The starting design was an antibody Fv that sat against a peptidoglycan-recognition protein from Chalcidoidea, touching it mainly through the heavy-chain loops. Every complex described here was a computed structure, and every effect on binding was a prediction drawn from its interface, not a measurement.

Target sequence: MNYLSWKRKICKQAQFKEDEKISFIRRSEWGATKQRDDVNPLKIKPPTHVIIHHSATDTCTTRAVCQAKIRAFQKYHMNDKKWKDIGYNFIIGEDGNIYEGRGWGKNGAHTIDYNNRSIGICIIGTYQNRIPNIVAIKAIKNLISYGVTTGNISNNYILIGHRQADSTSCPGEKLYQFIQTLPHWMNDLNKI

Starting design: VH: QVQLQQSGAELVRAGSSVKMSCKASGYNITVIIFNWVKQRPGQGLEWIGYIDARRLITSYNEKFKGKTTLTVDRSSSTAYMQLRSLTSEDAAVYFCARYLSDNDFGSFYFMDSWGQGTTLTVSS VL: DIQMTQTTSSLSASLGDRVTISCRASQDIGNNLNWYQQKPDGTVKLLIYYANRLQSGVPSRFSGSGSGTDYSLTISNLEHEDIATYFCQQGSLNSSTFGGGTKLEIK

Co-folded model of the target and the binder:
């Protein structure tokens, strides 16, 4: 067995293990529009930050409704903001699904000064007065764990809410309070 | 949860200038947009302008251009408003407030935290 | 500039009443409307943002409604602590305007 064959076998084993724990709704499955131009790869690999957003819209608890909302977000980002694609790397609905946005290894358009070093995760809904339901919370944790295990997120990543990096209430007060209870959350960005 | 503490009441002579402060605590000042609002006695609220403490960008209501200057001192977590050439029309309560959006890209804004107000009296 | 009009400047109601305060924009503002409460001591707080979203910590007896140019704040089951002046505001970043306010008194 040569080195390349051995290395491919190890990568397949890791990927198989990770695929068993998480599934993505791919861009073609939710009806993504083709990105306008190639999205730049991340400058910092693996990314050092995970940034939690909410959409500040009504929530969705079925795949059909979630997919329709994600198509609307993409349309807004591409047509109104003139961006290359939907701004988030991943989107999570209260249907418990993880939707592929820009995906791994790509610059986002979600947080000024952090787009080239972070993974942006948007939870569909408004989380000022409540946290996401249990299936969405599990999806957040599973996505981050999957990203770390696969080397798509730094082992020493910093978890923050959008409000820590810009003048916004995003990801909503209750969701923000919740992410402060998660591992790797940091209060002060200037200490790094 | 940001708290905004404004400087105390001012009694200032007509024709002079005054500089009042708004100190932020419980939050990183570099992610705050400080909005300023005027309220004359017995009257409503009037938007003066804002300063983005991160980008050091200001925007003024046209009515207050030339009257006001907005600044921040990041090291002390404090925003300032200076009013010049004071007249009786400037006698009012002045509020600072944190101006936020609730979507990722700033399509709408609201003031979720307000200072207690600074009362300005102008003497002749 | 977008004008915000609160035609009722003063309103009296009894404890336990349901009160509605109206606000009209001079043009469609796309639900970009906020409601603030100013207590008699002068303190101001946010009640409702984006027409109908309740701010954290605000009692559920407060609600917002409307669209386009016409908006309302409703207070159900009026309490003594609701004695205040209520302001609407359109929340543009670079051109914010307030309504004239509606002073609520309890009989």
């Amino acid at each position: 067995m040569n080195y390349l064959s051995w290395k491919r076998k190890i990568c397949k084993q890791a990927q198989f293990k990770e695929d068993e724990k998480i599934s993505f709704i791919r861009r073609s499955e939710w009806g993504a529009t083709k990105q306008r131009d190639d999205v730049n790869p991340l400058k910092i690999k693996p990314p050092t930050h995970v940034i939690i957003h909410h959409s500040a819209t009504d929530t969705c608890t079925t795949r059909a409704v979630c997919q329709a909302k994600i198509r609307a977000f993409q349309k807004y980002h591409m047509n109104d903001k003139k961006w290359k694609d939907i701004g988030y790397n991943f989107i999570i609905g209260e249907d418990g699904n993880i939707y592929e946005g820009r995906g791994w290894g790509k610059n986002g358009a979600h947080t000024i000064d952090y787009n080239n070093r972070s993974i942006g995760i948007c939870i569909i809904g408004t989380y000022q007065n409540r946290i996401p339901n249990i299936v969405a919370i599990k999806a957040i944790k599973n996505l981050i764990s999957y990203g770390v295990t696969t080397g798509n997120i730094s082992n020493n990543y910093i978890l923050i809410g959008h409000r820590q990096a810009d003048s916004t209430s995003c990801p909503g007060e209750k969701l923000y309070q919740f992410i402060q209870t998660l591992p790797h959350w940091m209060n002060d960005l200037n200490k790094i | 949860q940001v708290q905004l503490q404004q400087s105390g009441a001012e009694l200032v002579r007509a024709g002079s200038s005054v500089k009042m402060s708004c100190k932020a605590s419980g939050y990183n000042i570099t992610v705050i947009i400080f909005n300023w609002v005027k309220q004359r006695p017995g009257q409503g609220l009037e938007w003066i302008g804002y300063i983005d403490a991160r980008r050091l960008i200001t925007s003024y209501n046209e009515k207050f251009k030339g009257k006001t200057t907005l600044t921040v001192d990041r090291s002390s977590s404090t925003a300032y408003m200076q009013l010049r050439s004071l007249t009786s029309e400037d006698a009012a309560v002045y509020f600072c407030a944190r101006y936020l959006s609730d979507n990722d890209f700033g399509s709408f804004y609201f003031m979720d935290s307000w200072g207690q107000g600074t009362t300005l009296t102008v003497s002749s | 500039d977008i004008q915000m009009t609160q035609t009722t400047s003063s309103l009296s109601a009894s404890l336990g009443d349901r009160v509605t305060i109206s606000c009209r924009a001079s043009q469609d503002i796309g639900n970009n409307l906020n409601w603030y409460q100013q207590k008699p001591d002068g303190t101001v707080k946010l009640l409702i943002y984006y027409a109908n979203r309740l701010q954290s910590g605000v009692p559920s007896r407060f609600s917002g409604s409307g669209s386009g140019t016409d908006y309302s704040l409703t207070i159900s089951n009026l309490e003594h602590e609701d004695i205040a002046t209520y302001f609407c505001q359109q929340g543009s970043l670079n051109s914010s305007t307030f309504g004239g306010g509606t002073k609520l008194e309890i009989k």

Residues are numbered sequentially along each chain, not by an antibody scheme. Heavy-chain CDR-H3 ran along target S167 to S169 and reached toward target H53, H54, H77 and Y88. CDR-H1 lay against target A165 to S167, while arginines in CDR-H2 paired with target D113 and D166. Light-chain residues added contacts at target A56, Q128 and N129.

The first step was heavy-chain S101N in CDR-H3, where the serine had used its backbone to hydrogen-bond with target S167, T168 and S169. Predicted binding was about the same, and the swap was set aside. The asparagine added a side-chain bond to target T168 but lost the backbone bond to S167, which may have been an even trade.

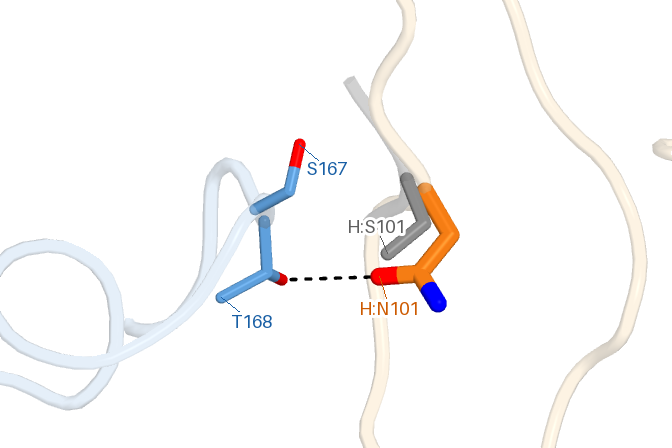
Heavy-chain S101N beside target S167 and T168, with the old side chain in gray, the new one in orange and target residues in blue. These views use one predicted model apiece and draw its polar contacts as dashes; the text counts only contacts that most of the models share.

The next step combined heavy-chain T30Y and N103S. The threonine had made no lasting contact, and the asparagine had rested against target A56. Predicted binding was stronger, and this became the best design so far. The tyrosine reached target K191, the serine only grazed target S55 and A56, and the backbone of heavy-chain G106 gained a hydrogen bond to target Y76. Either the added aromatic surface or a less crowded CDR-H3 could have helped.

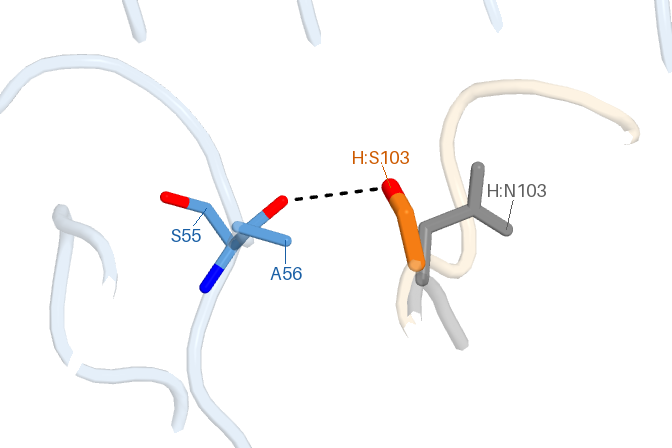
Heavy-chain N103S beside target S55 and A56.

Heavy-chain I32R and D102S were then tried together. The isoleucine had merely brushed target S167, whereas the aspartate had hydrogen-bonded to target H54 and S169. Predicted binding was far weaker, and both swaps were dropped. The antibody could no longer be placed reliably on the target, so there were no new contacts to read. Losing a well-connected carboxylate was a plausible cause, although a long, charged arginine could also have disturbed CDR-H1.

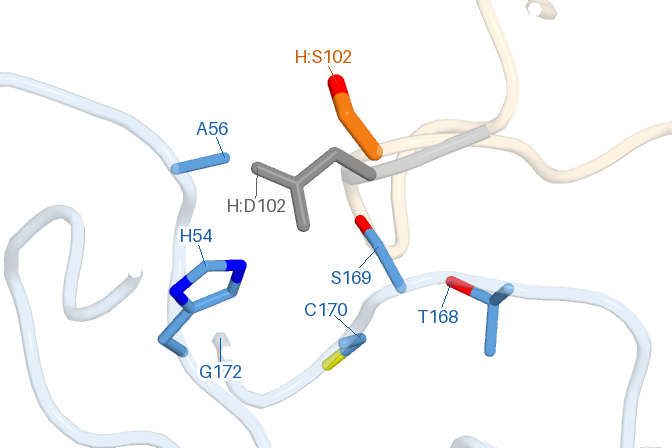
Heavy-chain D102S with target H54, A56, T168, S169, C170 and G172.

In CDR-H2, heavy-chain R55Y replaced an arginine that had formed a salt bridge with target D166. The swap made little difference to predicted binding and was not kept. The tyrosine skimmed target I112 and D113, and neighboring heavy-chain R54 lost its contact with I112. The salt bridge thus seemed dispensable, at least with a large polar ring in its place.

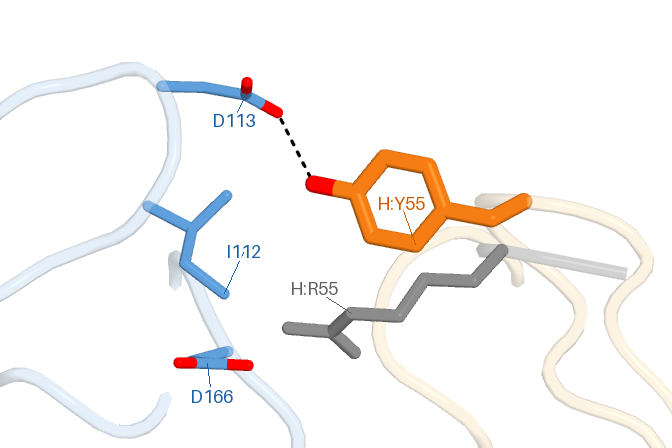
Heavy-chain R55Y near target I112, D113 and D166.

Another step paired heavy-chain F105H with light-chain R53K. The phenylalanine had nestled among target S55, F73, Y76, H77 and Y88, and the arginine had bonded to the backbone of target A56 while leaning on T126. Predicted binding held level, leaving the best design so far unchanged. The histidine kept most of the packing and formed hydrogen bonds to target H77, Y88 and the S55 backbone. The lysine preserved the arginine's contacts and added a bond to target T126. These new bonds may only have repaid the cost of taking polar groups out of water.

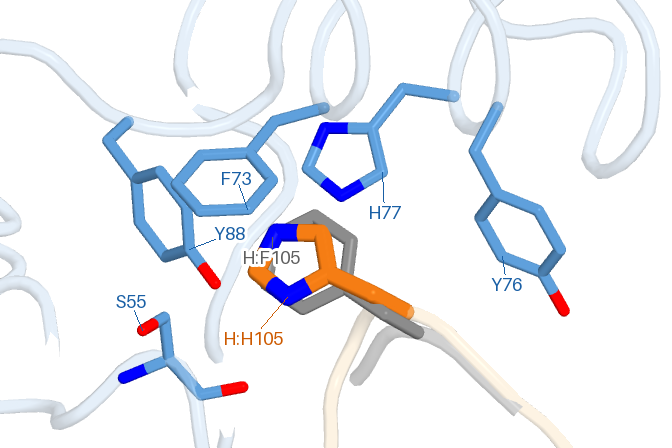
Heavy-chain F105H among target S55, F73, Y76, H77 and Y88.

Heavy-chain I33L and R55I came next, changing a residue that had lain against target S167 and the salt-bridge partner of target D166. The pair was discarded after much weaker predicted binding. The leucine still touched target S167, while the new isoleucine found no stable partner. Since the same salt bridge had been lost harmlessly with tyrosine, the contacts did not explain so large a drop. Altered side-chain branching at either position may have strained its loop.

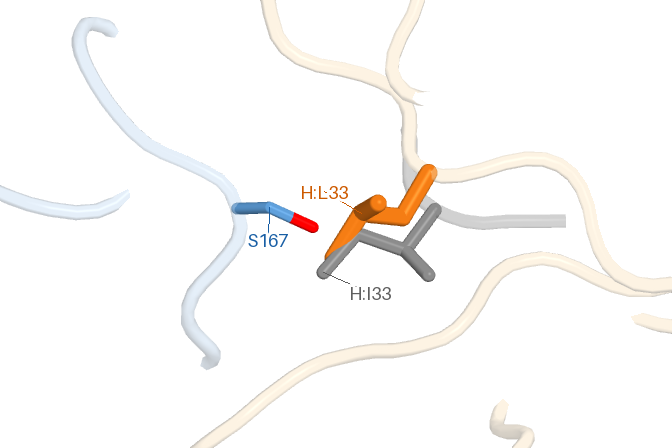
Heavy-chain I33L against target S167.

Heavy-chain S101N then returned alongside heavy-chain D104L. The serine's backbone had bonded to target S167 through S169, and the aspartate had hydrogen-bonded to target H53 and Y88. With stronger predicted binding, this became the best design so far. The leucine settled against target H77, W83, Y88 and H110, and its backbone bonded to H77. The asparagine again bonded to target T168, and heavy-chain I33 and Y99 gained backbone bonds to target S167. Because S101N alone had been neutral in the starting design, the leucine was the likelier contributor, though the two may have cooperated. A pocket lined with rings could suit a nonpolar side chain better than a carboxylate, which is costly to bury.

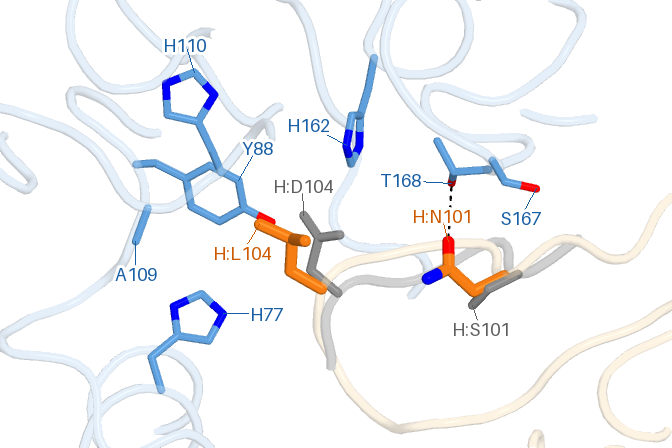
Heavy-chain D104L and S101N with target H77, Y88, H110, H162, S167 and T168.

The following step joined heavy-chain R54S to light-chain Y49T. The arginine had lain against target I112, formed a salt bridge with D113 and bonded to the A165 backbone. The tyrosine had only just reached target Q128. Predicted binding was weaker, so neither swap was carried forward. Neither new residue held a contact, and a hydrogen bond to target Q128 passed from light-chain Q55 to light-chain S56. The arginine had more to lose and was the more probable cause, as serine has neither its reach nor its charge.

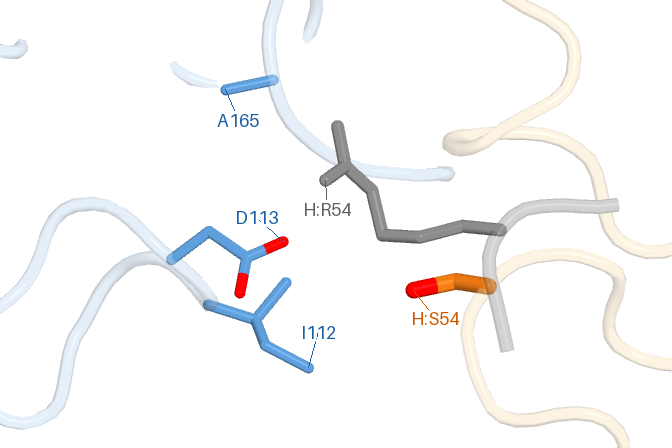
Heavy-chain R54S near target I112, D113 and A165.

Heavy-chain R54P replaced that same arginine, together with heavy-chain Y99N, where the tyrosine's backbone had bonded to target S167. This time predicted binding was far weaker, and the pair was rejected. The proline made no persistent contact, while the asparagine retained the backbone bond. The result again pointed toward the arginine's interactions. The larger penalty might have come from proline constraining CDR-H2 or from removing a ring at the base of CDR-H3.

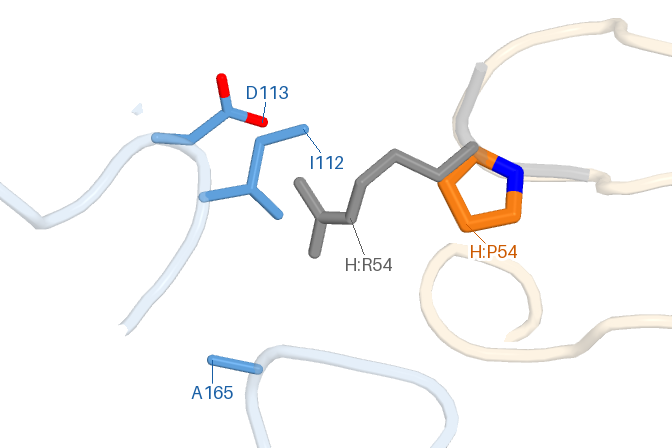
Heavy-chain R54P near target I112, D113 and A165.

Next were heavy-chain R55K and L104R. The arginine had touched target I112 and paired with D166, and the leucine had sat among target H77, W83, Y88 and H110. A large weakening of predicted binding followed, and the swaps were abandoned. The antibody shifted on the target, with the new arginine contacting target A56 instead of the pocket and the lysine left without a partner. The pocket probably could not house a long, charged side chain, although the lysine's share in the loss was not isolated.

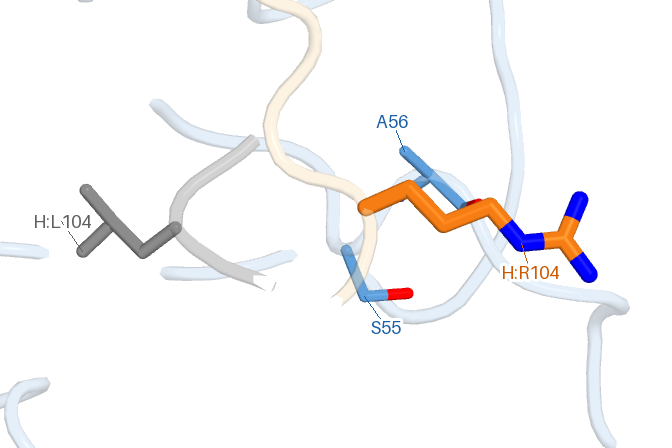
Heavy-chain L104R near target S55 and A56, with the old binder laid onto the new pose.

Light-chain S96P changed a CDR-L3 serine that had no regular contact with the target. Predicted binding was essentially unchanged, and the serine stayed. The proline did not engage the target either, which fitted the outcome, despite some reshuffling of heavy-chain backbone bonds to target S167.

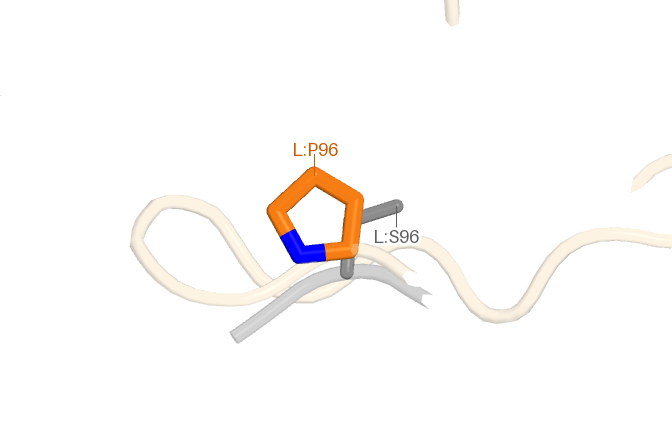
Light-chain S96P, with no target residue close enough to be drawn.

Heavy-chain F105I was tried alone, replacing the ring that had lain among target S55, F73, Y76, H77 and Y88. It gave stronger predicted binding and became the best design so far. The isoleucine kept target S55, F73 and H77, gave up Y76 and Y88, and reached T57. Next door, heavy-chain L104 exchanged its packing against target H77 for H162. A compact, branched side chain may have let the loop seat better than the flat ring of either phenylalanine or histidine.

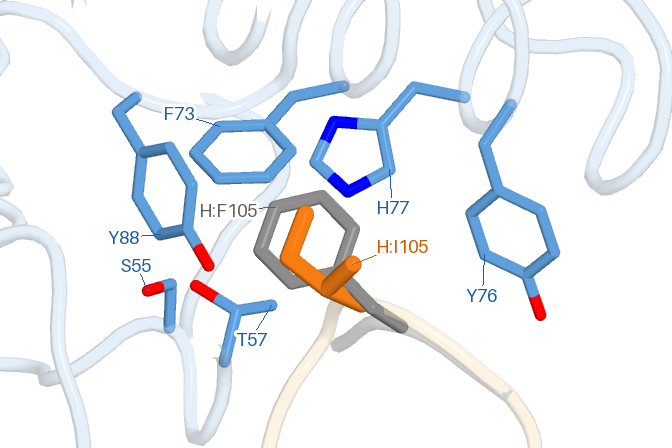
Heavy-chain F105I among target S55, T57, F73, Y76, H77 and Y88.

Heavy-chain L100F enlarged a residue that had rested on target S167 and T168. Predicted binding became much weaker, and the leucine was retained. The phenylalanine extended its contact to target S169, while heavy-chain S107 took over from G106 in bonding to target Y76. The contacts offered no clear account of the loss, but the bulkier ring may have disturbed the fit of CDR-H3.

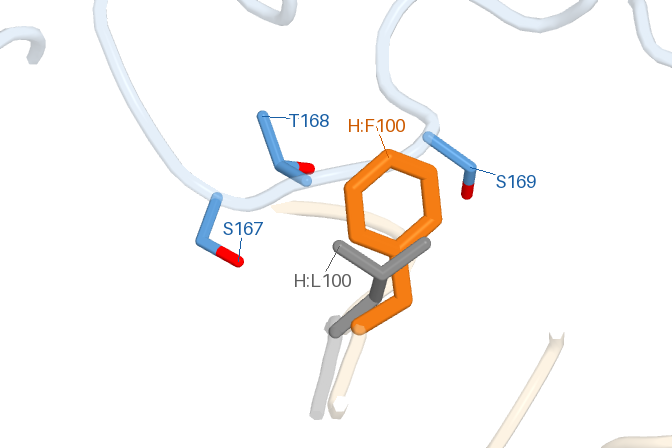
Heavy-chain L100F beside target S167, T168 and S169.

Heavy-chain L104F and G106F were introduced together. The leucine had pressed against target Y88, H110 and H162, and the glycine's backbone had bonded to target Y76. The outcome was far weaker predicted binding, and neither swap was kept. Heavy-chain F104 gained target W83 but lost Y88, heavy-chain F106 lost the backbone bond and only brushed target T57 and Y76, and heavy-chain I105 came away from target H77. Crowding by either ring, or the loss of glycine's flexibility, could have been responsible.

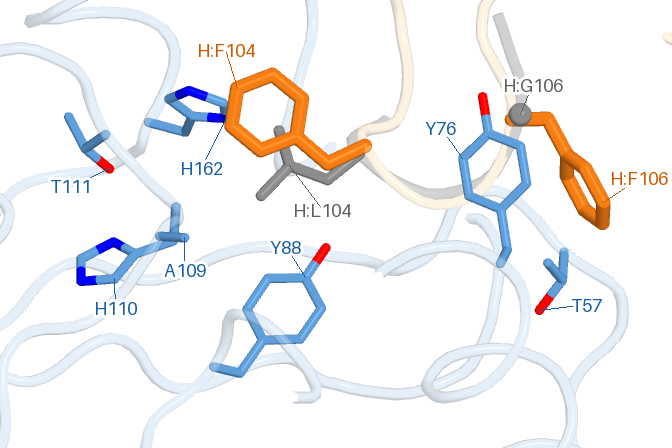
Heavy-chain L104F and G106F with target T57, Y76, Y88, H110 and H162.

The best design overall carried heavy-chain T30Y, S101N, N103S, D104L and F105I, with the light-chain sequence unchanged. Its predicted binding was far stronger than that of the starting design, and its interface was modelled with confidence.

Final design: VH: QVQLQQSGAELVRAGSSVKMSCKASGYNIYVIIFNWVKQRPGQGLEWIGYIDARRLITSYNEKFKGKTTLTVDRSSSTAYMQLRSLTSEDAAVYFCARYLNDSLIGSFYFMDSWGQGTTLTVSS VL: DIQMTQTTSSLSASLGDRVTISCRASQDIGNNLNWYQQKPDGTVKLLIYYANRLQSGVPSRFSGSGSGTDYSLTISNLEHEDIATYFCQQGSLNSSTFGGGTKLEIK

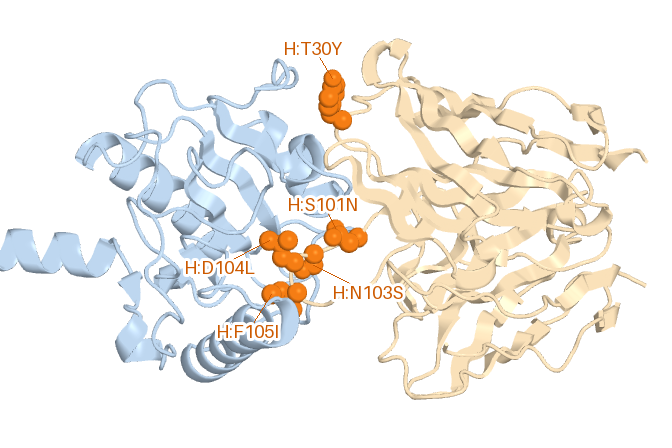
The whole final complex, with the target in pale blue, the binder in pale orange and side chains that differ from the start as orange spheres.

Against this target, the predictions favored an interface carried by heavy-chain CDR-H3, with medium-sized aliphatic side chains in the ring-lined site: leucine at 104 against target Y88, H110 and H162, and isoleucine at 105 against target F73 and H77. Heavy-chain L100 and the backbone around it followed target S167 to S169, with either serine or asparagine accepted at 101. The favored loop also held aspartate at 102 for target H54 and S169, a small serine at 103 and glycine at 106. Outside it, heavy-chain R54 supplied length and positive charge toward target D113, and heavy-chain Y30 offered a ring to target K191. Support for these last five positions came only from paired swaps.

The clearest thing to avoid was phenylalanine at heavy-chain 100. Predicted binding also weakened in pairs that put arginine or phenylalanine at heavy-chain 104, removed heavy-chain R54, D102 or G106, or changed heavy-chain I33 and R55 together. Extra hydrogen bonds or extra bulk did not in themselves improve the predictions, which tended to favor side chains sized to their sites.